# Designing a minibinder against Cmaq_0360

The target is Cmaq_0360, a protein from the archaeon Caldivirga maquilingensis.

Target sequence: MFKPYNLEQGKFLVRLARRAVEEFIRSKRIIKPPEDTPSRLLEDNYGVFTTIETIREDGSTELRGCIGFPRGNVNTVKATINSALAAAFDDPRFAPLDVNELESVIFEVSVLSPLEEAKFNSPKELVNLVKVGVHGLVIERGMYSGLLLPQVPVEYCWDTVMFLDEACEKAYLRPECWAEKGTRVYTYEAQIFREKGPRGDVYERDLIEELKKCHLDEA

The binder has 64 residues, with two helices followed by a long loop and tail.

Starting binder sequence: MRLTKEEQRQRFKERVLKMAALFIEEFIKRGGDPEEVIAEALDDMDWLLEGEFSENGANDVVIQ

Modelled complex:
């Protein structure tokens, strides 16, 4: 299981993502790693996604921005700052995040393991290899590609086939493209840290535990 | 969605231009020393953009 960081390191990353966004709104300056940055976060080069969600009064959330860099070309701290700024200000689905929204959003940082191409001899082997609650997916075919984070199928309670189909659609491909020759499938894992509420305590998500909730109405 | 190299360069240019405009706006609001504001903007942009083009290729931007 991919868990490079402890909770204190994860709290640092989430709070850094929020601080980067807040400081840019206030001063138009891009923060640099603070002096108290844990050294391992500067030494590791993991992919990072920042997810920003609006929390409604009933406690439900909706997407507000989610941008990331799945390959580790820079250290984890820089990837976090960059992905946070991109999610807040450069997600084309949304207007740039406004100062008035800061009290109503929650931040989530996903740290990604290296992408690994799935090796399989049949579609059935791929379905058995991919695990909802563990894996994220990247689908590539020709010039088309798409990525789904591992929390996505858990949030929708998808089975593995639906997860693979939706990853194909994310790449602008037909469902079942994952079973066709010429399609490459990559798996990875993520360690995910999230605010409980706006500027609230940070916790690590446990996707296996969250997945159990998909079956509560069957008991 | 994976962007082509040209699309990545175009998004990079758009981000640079957007940030430059925001820095100019802040200078107007503050009325500060233009050389200091420009130097700060260039330093921040250099730091942010460092490593976008590494030996391992450009870092892909992915919209989830």
């Amino acid at each position: 299981m991919f868990k490079p960081y402890n909770l204190e390191q994860g709290k640092f990353l989430v709070r850094l993502a929020r601080r980067a966004v807040e400081e840019f709104i206030r001063s138009k300056r891009i923060i640099k790693p603070p002096e108290d940055t844990p050294s391992r976060l500067l030494e590791d080069n993991y992919g990072v996604f920042t997810t920003i969600e609006t929390i409604r009064e009933d406690g439900s959330t909706e997407l507000r921005g989610c941008i990331g860099f799945p390959r580790g070309n820079v250290n984890t701290v820089k990837a976090t700052i960059n992905s946070a700024l991109a999610a807040a200000f450069d997600d084309p689905r949304f207007a740039p995040l406004d100062v008035n929204e800061l009290e109503s959003v929650i931040f989530e940082v996903s740290v990604l393991s290296p992408l690994e191409e799935a090796k399989f001899n049949s579609p059935k082997e791929l379905v058995n290899l991919v695990k909802v609650g563990v894996h994220g997916l990247v689908i590539e075919r020709g010039m088309y590609s798409g990525l789904l984070l591992p929390q996505v199928p858990v949030e929708y309670c998808w089975d593995t086939v639906m997860f693979l189909d939706e990853a194909c659609e994310k790449a602008y491909l037909r469902p079942e493209c994952w079973a066709e020759k010429g399609t490459r499938v990559y798996t990875y894992e993520a360690q995910i840290f999230r605010e409980k509420g706006p500027r609230g305590d940070v916790y690590e998500r446990d996707l296996i535990e969250e997945l159990k909730k998909c079956h509560l109405d069957e008991a | 969605m994976r962007l082509t190299k040209e699309e990545q360069r175009q998004r990079f240019k758009e981000r640079v231009l957007k940030m430059a405009a925001l820095f100019i706006e802040e200078f107007i609001k503050r009325g500060g020393d233009p050389e200091e504001v420009i130097a700060e903007a260039l330093d921040d942009m250099d730091w942010l953009l460092e490593g976008e083009f590494s030996e391992n290729g450009a870092n892909d931007v992915v919209i989830q």

The site on the target includes a basic stretch from K28 to K32, a helix face running from K78 to D90, and a strand from C66 to F69. All effects on binding described here are estimated from computed structures, and none has been tested by experiment. Each trial mutates the reference, meaning the best design so far, and is compared with it.

## The binder's long loop and two helices

What do E52L+G57T do in the binder's long loop? E52 has no lasting partner, while the backbone of G57 hydrogen-bonds to target N73.

Prediction: The modelled interface improves, and both mutations enter the reference. L52 rests against target F69 and V74, and its backbone bonds to N73, which T57 only grazes. Covering these nonpolar side chains with leucine plausibly helps, though neither mutation is tested alone.

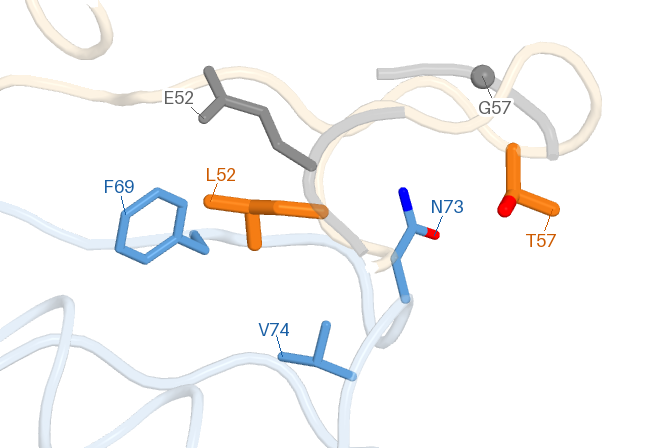
E52L+G57T near target F69, N73 and V74, with old side chains in gray, new ones in orange and target residues in blue. Dashes in these pictures mark polar contacts in a single prediction; the text follows the consensus of the predictions, so the two can differ.

How does F23H fare in helix 1, where the binder's phenylalanine lies against target K28 and R29?

Prediction: It is a better predicted binder and becomes the reference. H23 touches the same two residues, so the contacts do not explain the gain.

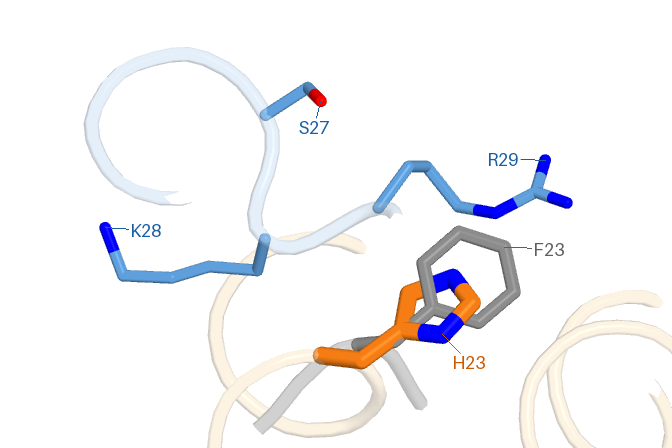
F23H beside target S27, K28 and R29.

What follows from M19K+W47F+V61E? Binder M19 touches target F24 and L85, W47 spans target I30, K32, P33, K78 and I81, and V61 meets target F69.

Prediction: There is a large predicted loss, and the reference stays. The binder cannot be placed reliably, so its new contacts are unknown. Putting two charges at nonpolar contacts while shrinking a broad ring could be responsible, but the effects cannot be separated.

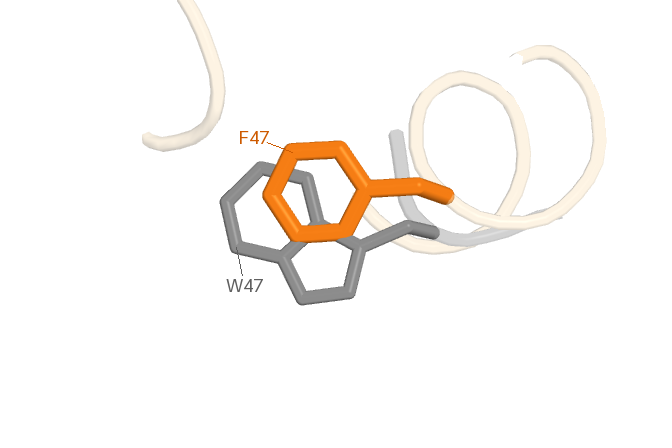
W47F, with the previous binder superimposed on the new pose.

What about R15M+D44N+M45A, spread over both helices? Binder R15 leans on target D90. D44 forms salt bridges with target R29 and K32 and bonds to the I30 backbone, while M45 has no steady partner.

Prediction: The modelled interface improves greatly, and all three mutations are carried forward. M15 lies across target L85, F89 and D90. N44 keeps the I30 bond without the salt bridges, and A45 just brushes I30. Elsewhere, binder F12 gains contact with target N82 and A86, and H23 bonds to the I30 backbone. Methionine probably suits the nonpolar part of the target helix better than arginine, although the credit belongs to the combination.

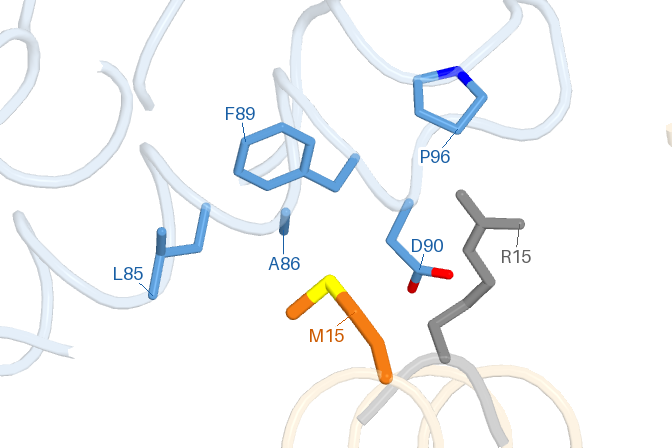
R15M among target L85, A86, F89 and D90.

Does the reversal H23F matter in this new setting? Binder H23 now bonds to the target's I30 backbone as well as touching K28 and R29.

Prediction: Computed binding is about the same, so H23 stays. Phenylalanine keeps both neighbors but lacks the hydrogen bond. The earlier advantage of histidine may depend on the surrounding sequence.

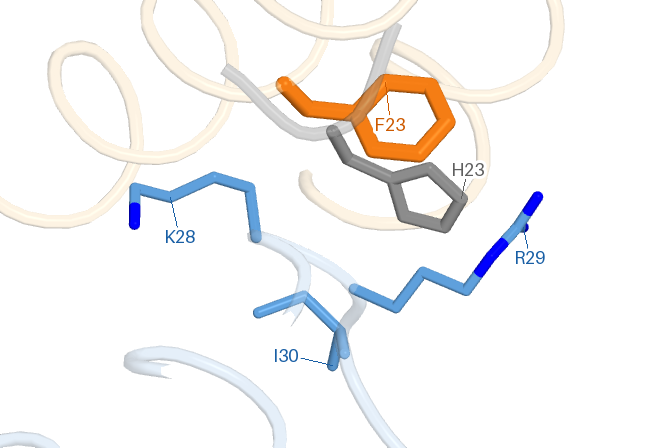
H23F next to target K28, R29 and I30.

What does D60V do in the binder's tail, where aspartate only skims target G68, F69 and P70?

Prediction: The modelled interface is no better or worse, and D60 is retained. V60 settles against P70, while binder M15 loses target L85 and H23 loses its bond to I30. These changes may offset one another.

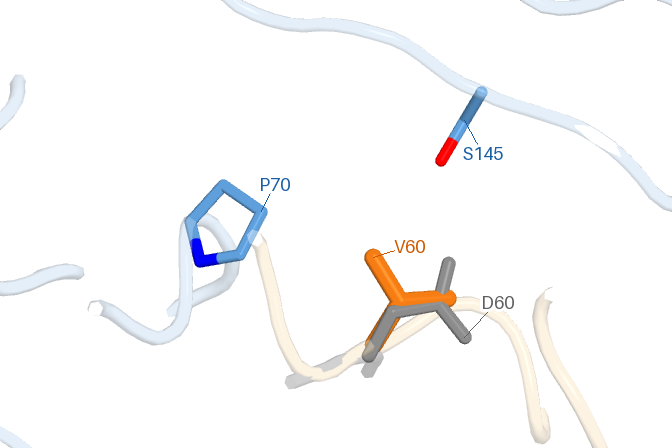
D60V with target P70 and S145.

## Around the target's basic stretch

How does F27Q play out late in helix 1, where the binder's aromatic ring rests on target R29?

Prediction: A slight predicted gain makes this the reference. Q27 still touches R29 and adds a hydrogen bond to the target's S27 backbone, while binder R30 bonds to the backbone of target R26. An amide may fit here because it can engage a backbone group that phenylalanine cannot.

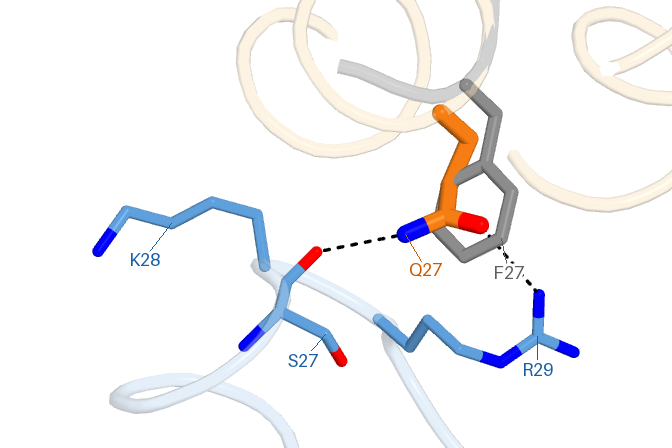
F27Q alongside target S27, K28 and R29.

What happens with W47E in helix 2? The binder's tryptophan covers target K32, P33, K78 and I81, and its backbone bonds to K78.

Prediction: The mutation is predicted to destabilize the complex, and W47 stays. E47 keeps its contacts with K78 and adds a salt bridge to it, but gives up K32, P33 and I81. Neighboring binder L48 also loses packing against target I81 and N82. An added charge pair apparently cannot replace the broad surface of the indole ring.

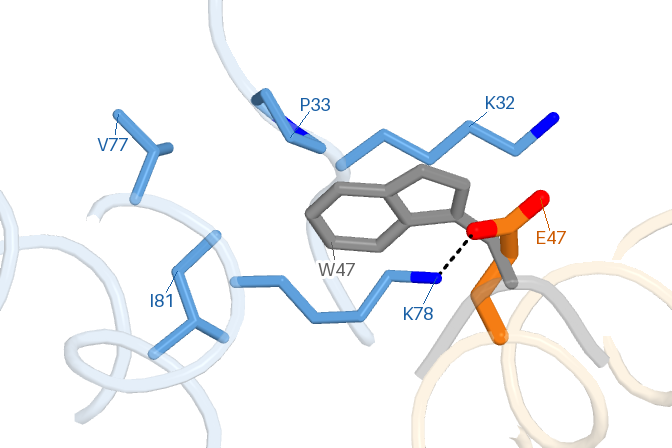
W47E amid target K32, P33, V77, K78 and I81.

What comes of Q27N+A58P+V61P? Binder Q27 engages target S27 and R29, A58 lightly touches target R71, and V61 sits on target F69.

Prediction: There is no clear predicted gain or loss, and the reference holds. N27 keeps the S27 backbone bond and adds a hydrogen bond to R29. The P58 backbone bonds to R71, and P61 remains on F69. The shorter amide seems able to do the job of glutamine, at least alongside these prolines.

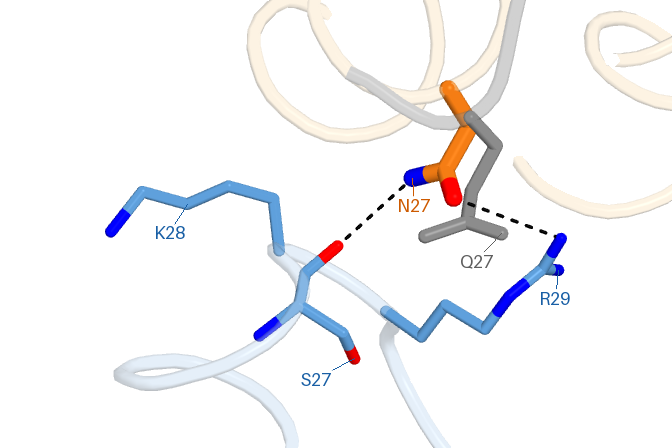
Q27N near target S27, K28 and R29.

How does the complex respond to a negative charge from N44E? Binder N44 touches target I30 and K32 and bonds to the I30 backbone.

Prediction: The change is computed to be roughly neutral and is not kept. E44 preserves the bond and lies against R29 and I30, with no salt bridge. This suggests that charge matters little at this position, despite its basic surroundings.

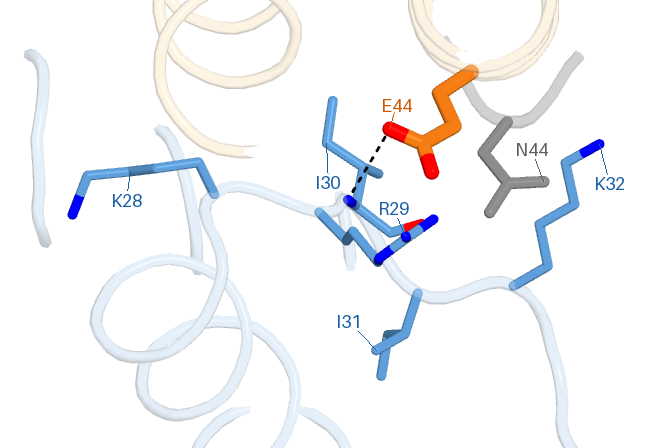
N44E along the target stretch from K28 to K32.

## The binder's tail and the target strand

What do A58P+V61P do by themselves? In the reference, binder A58 grazes target R71 and V61 contacts target F69.

Prediction: Expected binding hardly moves, and neither proline is adopted. Again the P58 backbone bonds to R71 and P61 rests on F69. Proline restricts the backbone, so this segment probably already has a shape that can accommodate it.

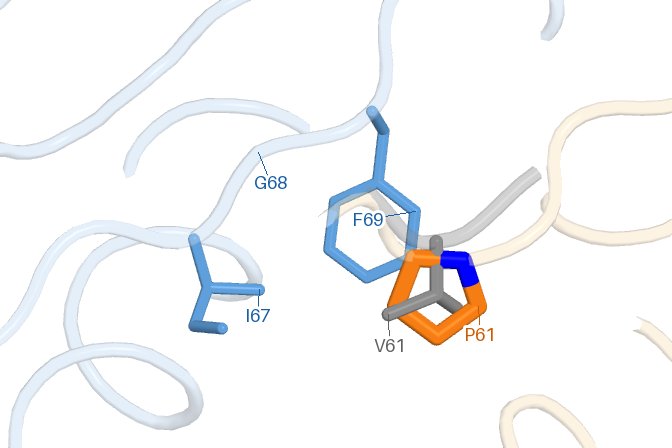
V61P beside target I67, G68 and F69.

Does trimming one carbon with I63V make a difference? The binder's isoleucine touches target I67, P92 and R93.

Prediction: The variant is a comparable predicted binder, so I63 remains. Valine keeps I67 and P92 but no longer reaches R93. The two nonpolar contacts may be all this side chain needs to supply.

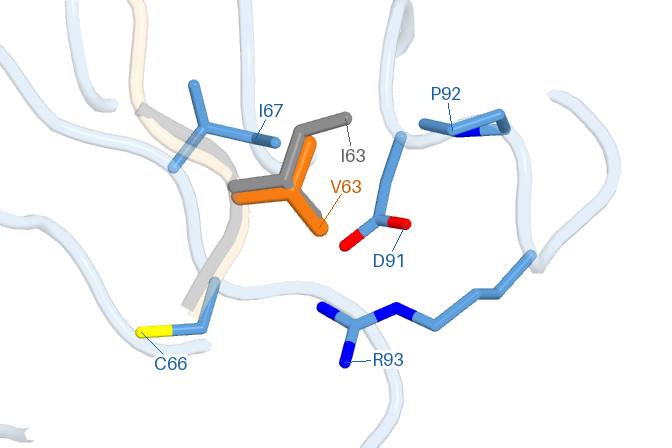
I63V with target I67, P92 and R93.

## The target's helix face and its neighbors

What is the effect of L48Y in helix 2? Binder L48 sits among target I30, I81, N82 and L85, with a backbone bond to N82.

Prediction: The predicted stability of the complex is much the same, and leucine stays. Y48 keeps most of these contacts and reaches target I31, bonding to its backbone. Meanwhile binder L52 loses its bond to target N73 and its contact with N82, which may cancel any benefit.

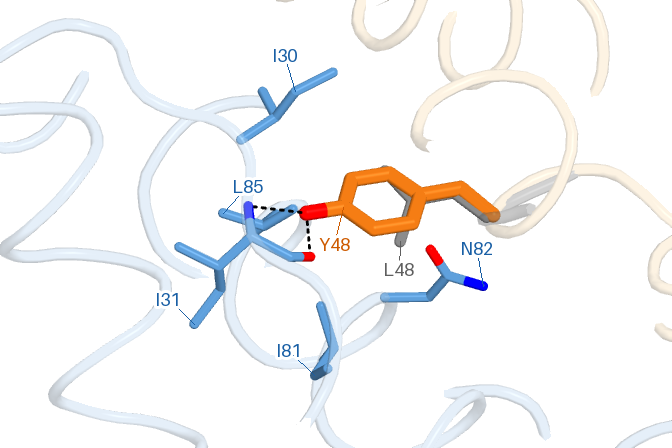
L48Y among target I30, I31, I81, N82 and L85.

How does a bulky ring fare in N44W? The binder's asparagine bonds to the target's I30 backbone and contacts I30 and K32.

Prediction: The modelled interface neither improves nor deteriorates appreciably, leaving N44 in place. W44 lies against I30 and L85 and bonds to the I31 backbone instead. Position 44 appears to accept very different side chains, each finding a backbone partner in this target loop.

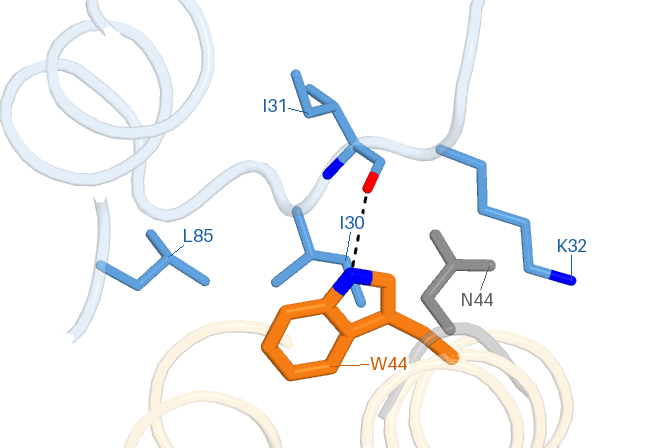
N44W near target I30, I31, K32 and L85.

What does M15F change in helix 1, where the binder's methionine covers target L85, A86, F89 and D90?

Prediction: Computed binding stays level, and M15 is retained. Phenylalanine covers the same residues, suggesting that nonpolar character counts for more here than exact shape.

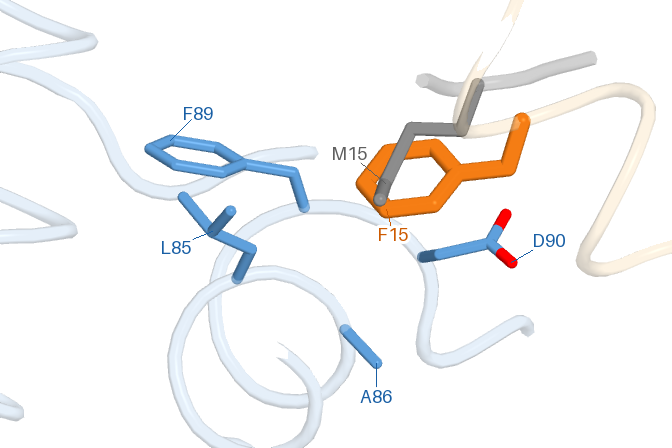
M15F facing target L85, A86, F89 and D90.

And M19F, one turn along the helix? Binder M19 touches target F24, I30 and L85.

Prediction: It is about as good a predicted binder as the reference, which stands. F19 keeps F24 and L85 and exchanges I30 for F89, while binder M15 loses L85 and F89. The two side chains may simply be dividing one surface differently.

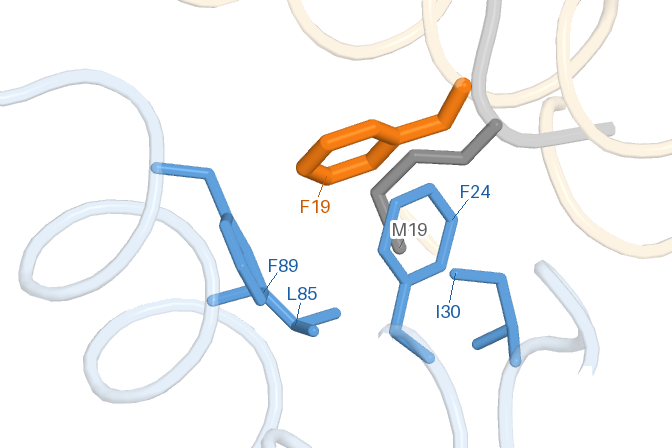
M19F with target F24, I30, L85 and F89.

What does adding a hydroxyl through F12Y do? Binder F12, in helix 1, contacts target F69, N82 and A86.

Prediction: Little changes in expected binding, and F12 is kept. Y12 holds those contacts, reaches D90 and hydrogen-bonds to N82. However, binder D43 loses its salt bridge with target K32, and L52 lets go of target N73 and V74. The new bonding may be balanced by these losses or by the cost of stripping water from the hydroxyl.

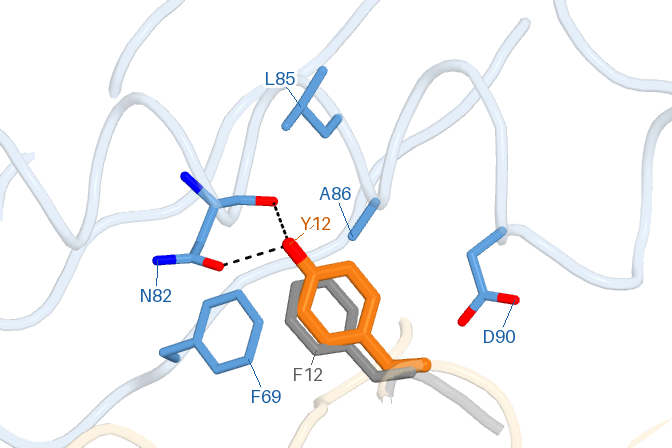
F12Y beside target F69, N82, A86 and D90.

Does side-chain branching matter in L22M? Binder L22, also in helix 1, rests against target F24 and K28.

Prediction: The swap is computed to be essentially neutral, and L22 remains. Methionine meets the same partners, so either medium-sized nonpolar side chain seems to serve.

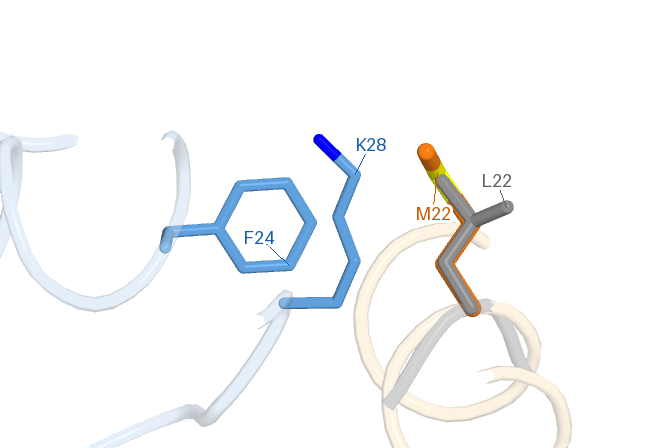
L22M next to target F24 and K28.

## The interface as a whole

The best design carries R15M+F23H+F27Q+D44N+M45A+E52L+G57T. It is a far better predicted binder than the starting design, and its interface is modelled with confidence.

Final binder sequence: MRLTKEEQRQRFKEMVLKMAALHIEEQIKRGGDPEEVIAEALDNADWLLEGLFSENTANDVVIQ

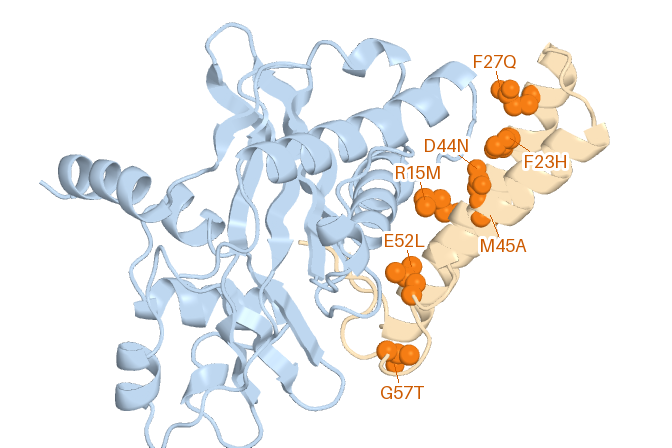
The whole final complex, with the target in pale blue, the binder in pale orange and side chains that differ from the start as orange spheres.

The predictions favor broad nonpolar coverage of the target's helix face and nearby F24, I30 and F69. Binder F12, M15, M19, L22, W47, L48 and L52 supply it. Methionine or phenylalanine serves at 15 and 19, leucine or methionine at 22, and tyrosine is tolerated at 12 and 48. At 47, tryptophan is the best of the residues tried.

Along the target's basic stretch, the models favor side chains that can hydrogen-bond to its backbone. An amide at binder position 27 has a slight edge, histidine at 23 helps in one setting but ties with phenylalanine in another, and position 44 is permissive.

In the tail, binder V62 and Q64 pair backbone to backbone with target G68 and C66, though no trial tests their importance. Valine or proline fits at 61, and isoleucine or valine at 63.

The predictions argue against trading W47 for a salt bridge, and against combining charges at 19 and 61 with a smaller ring at 47. They also caution against judging a mutation by one new hydrogen bond, since contacts elsewhere can be lost as it forms.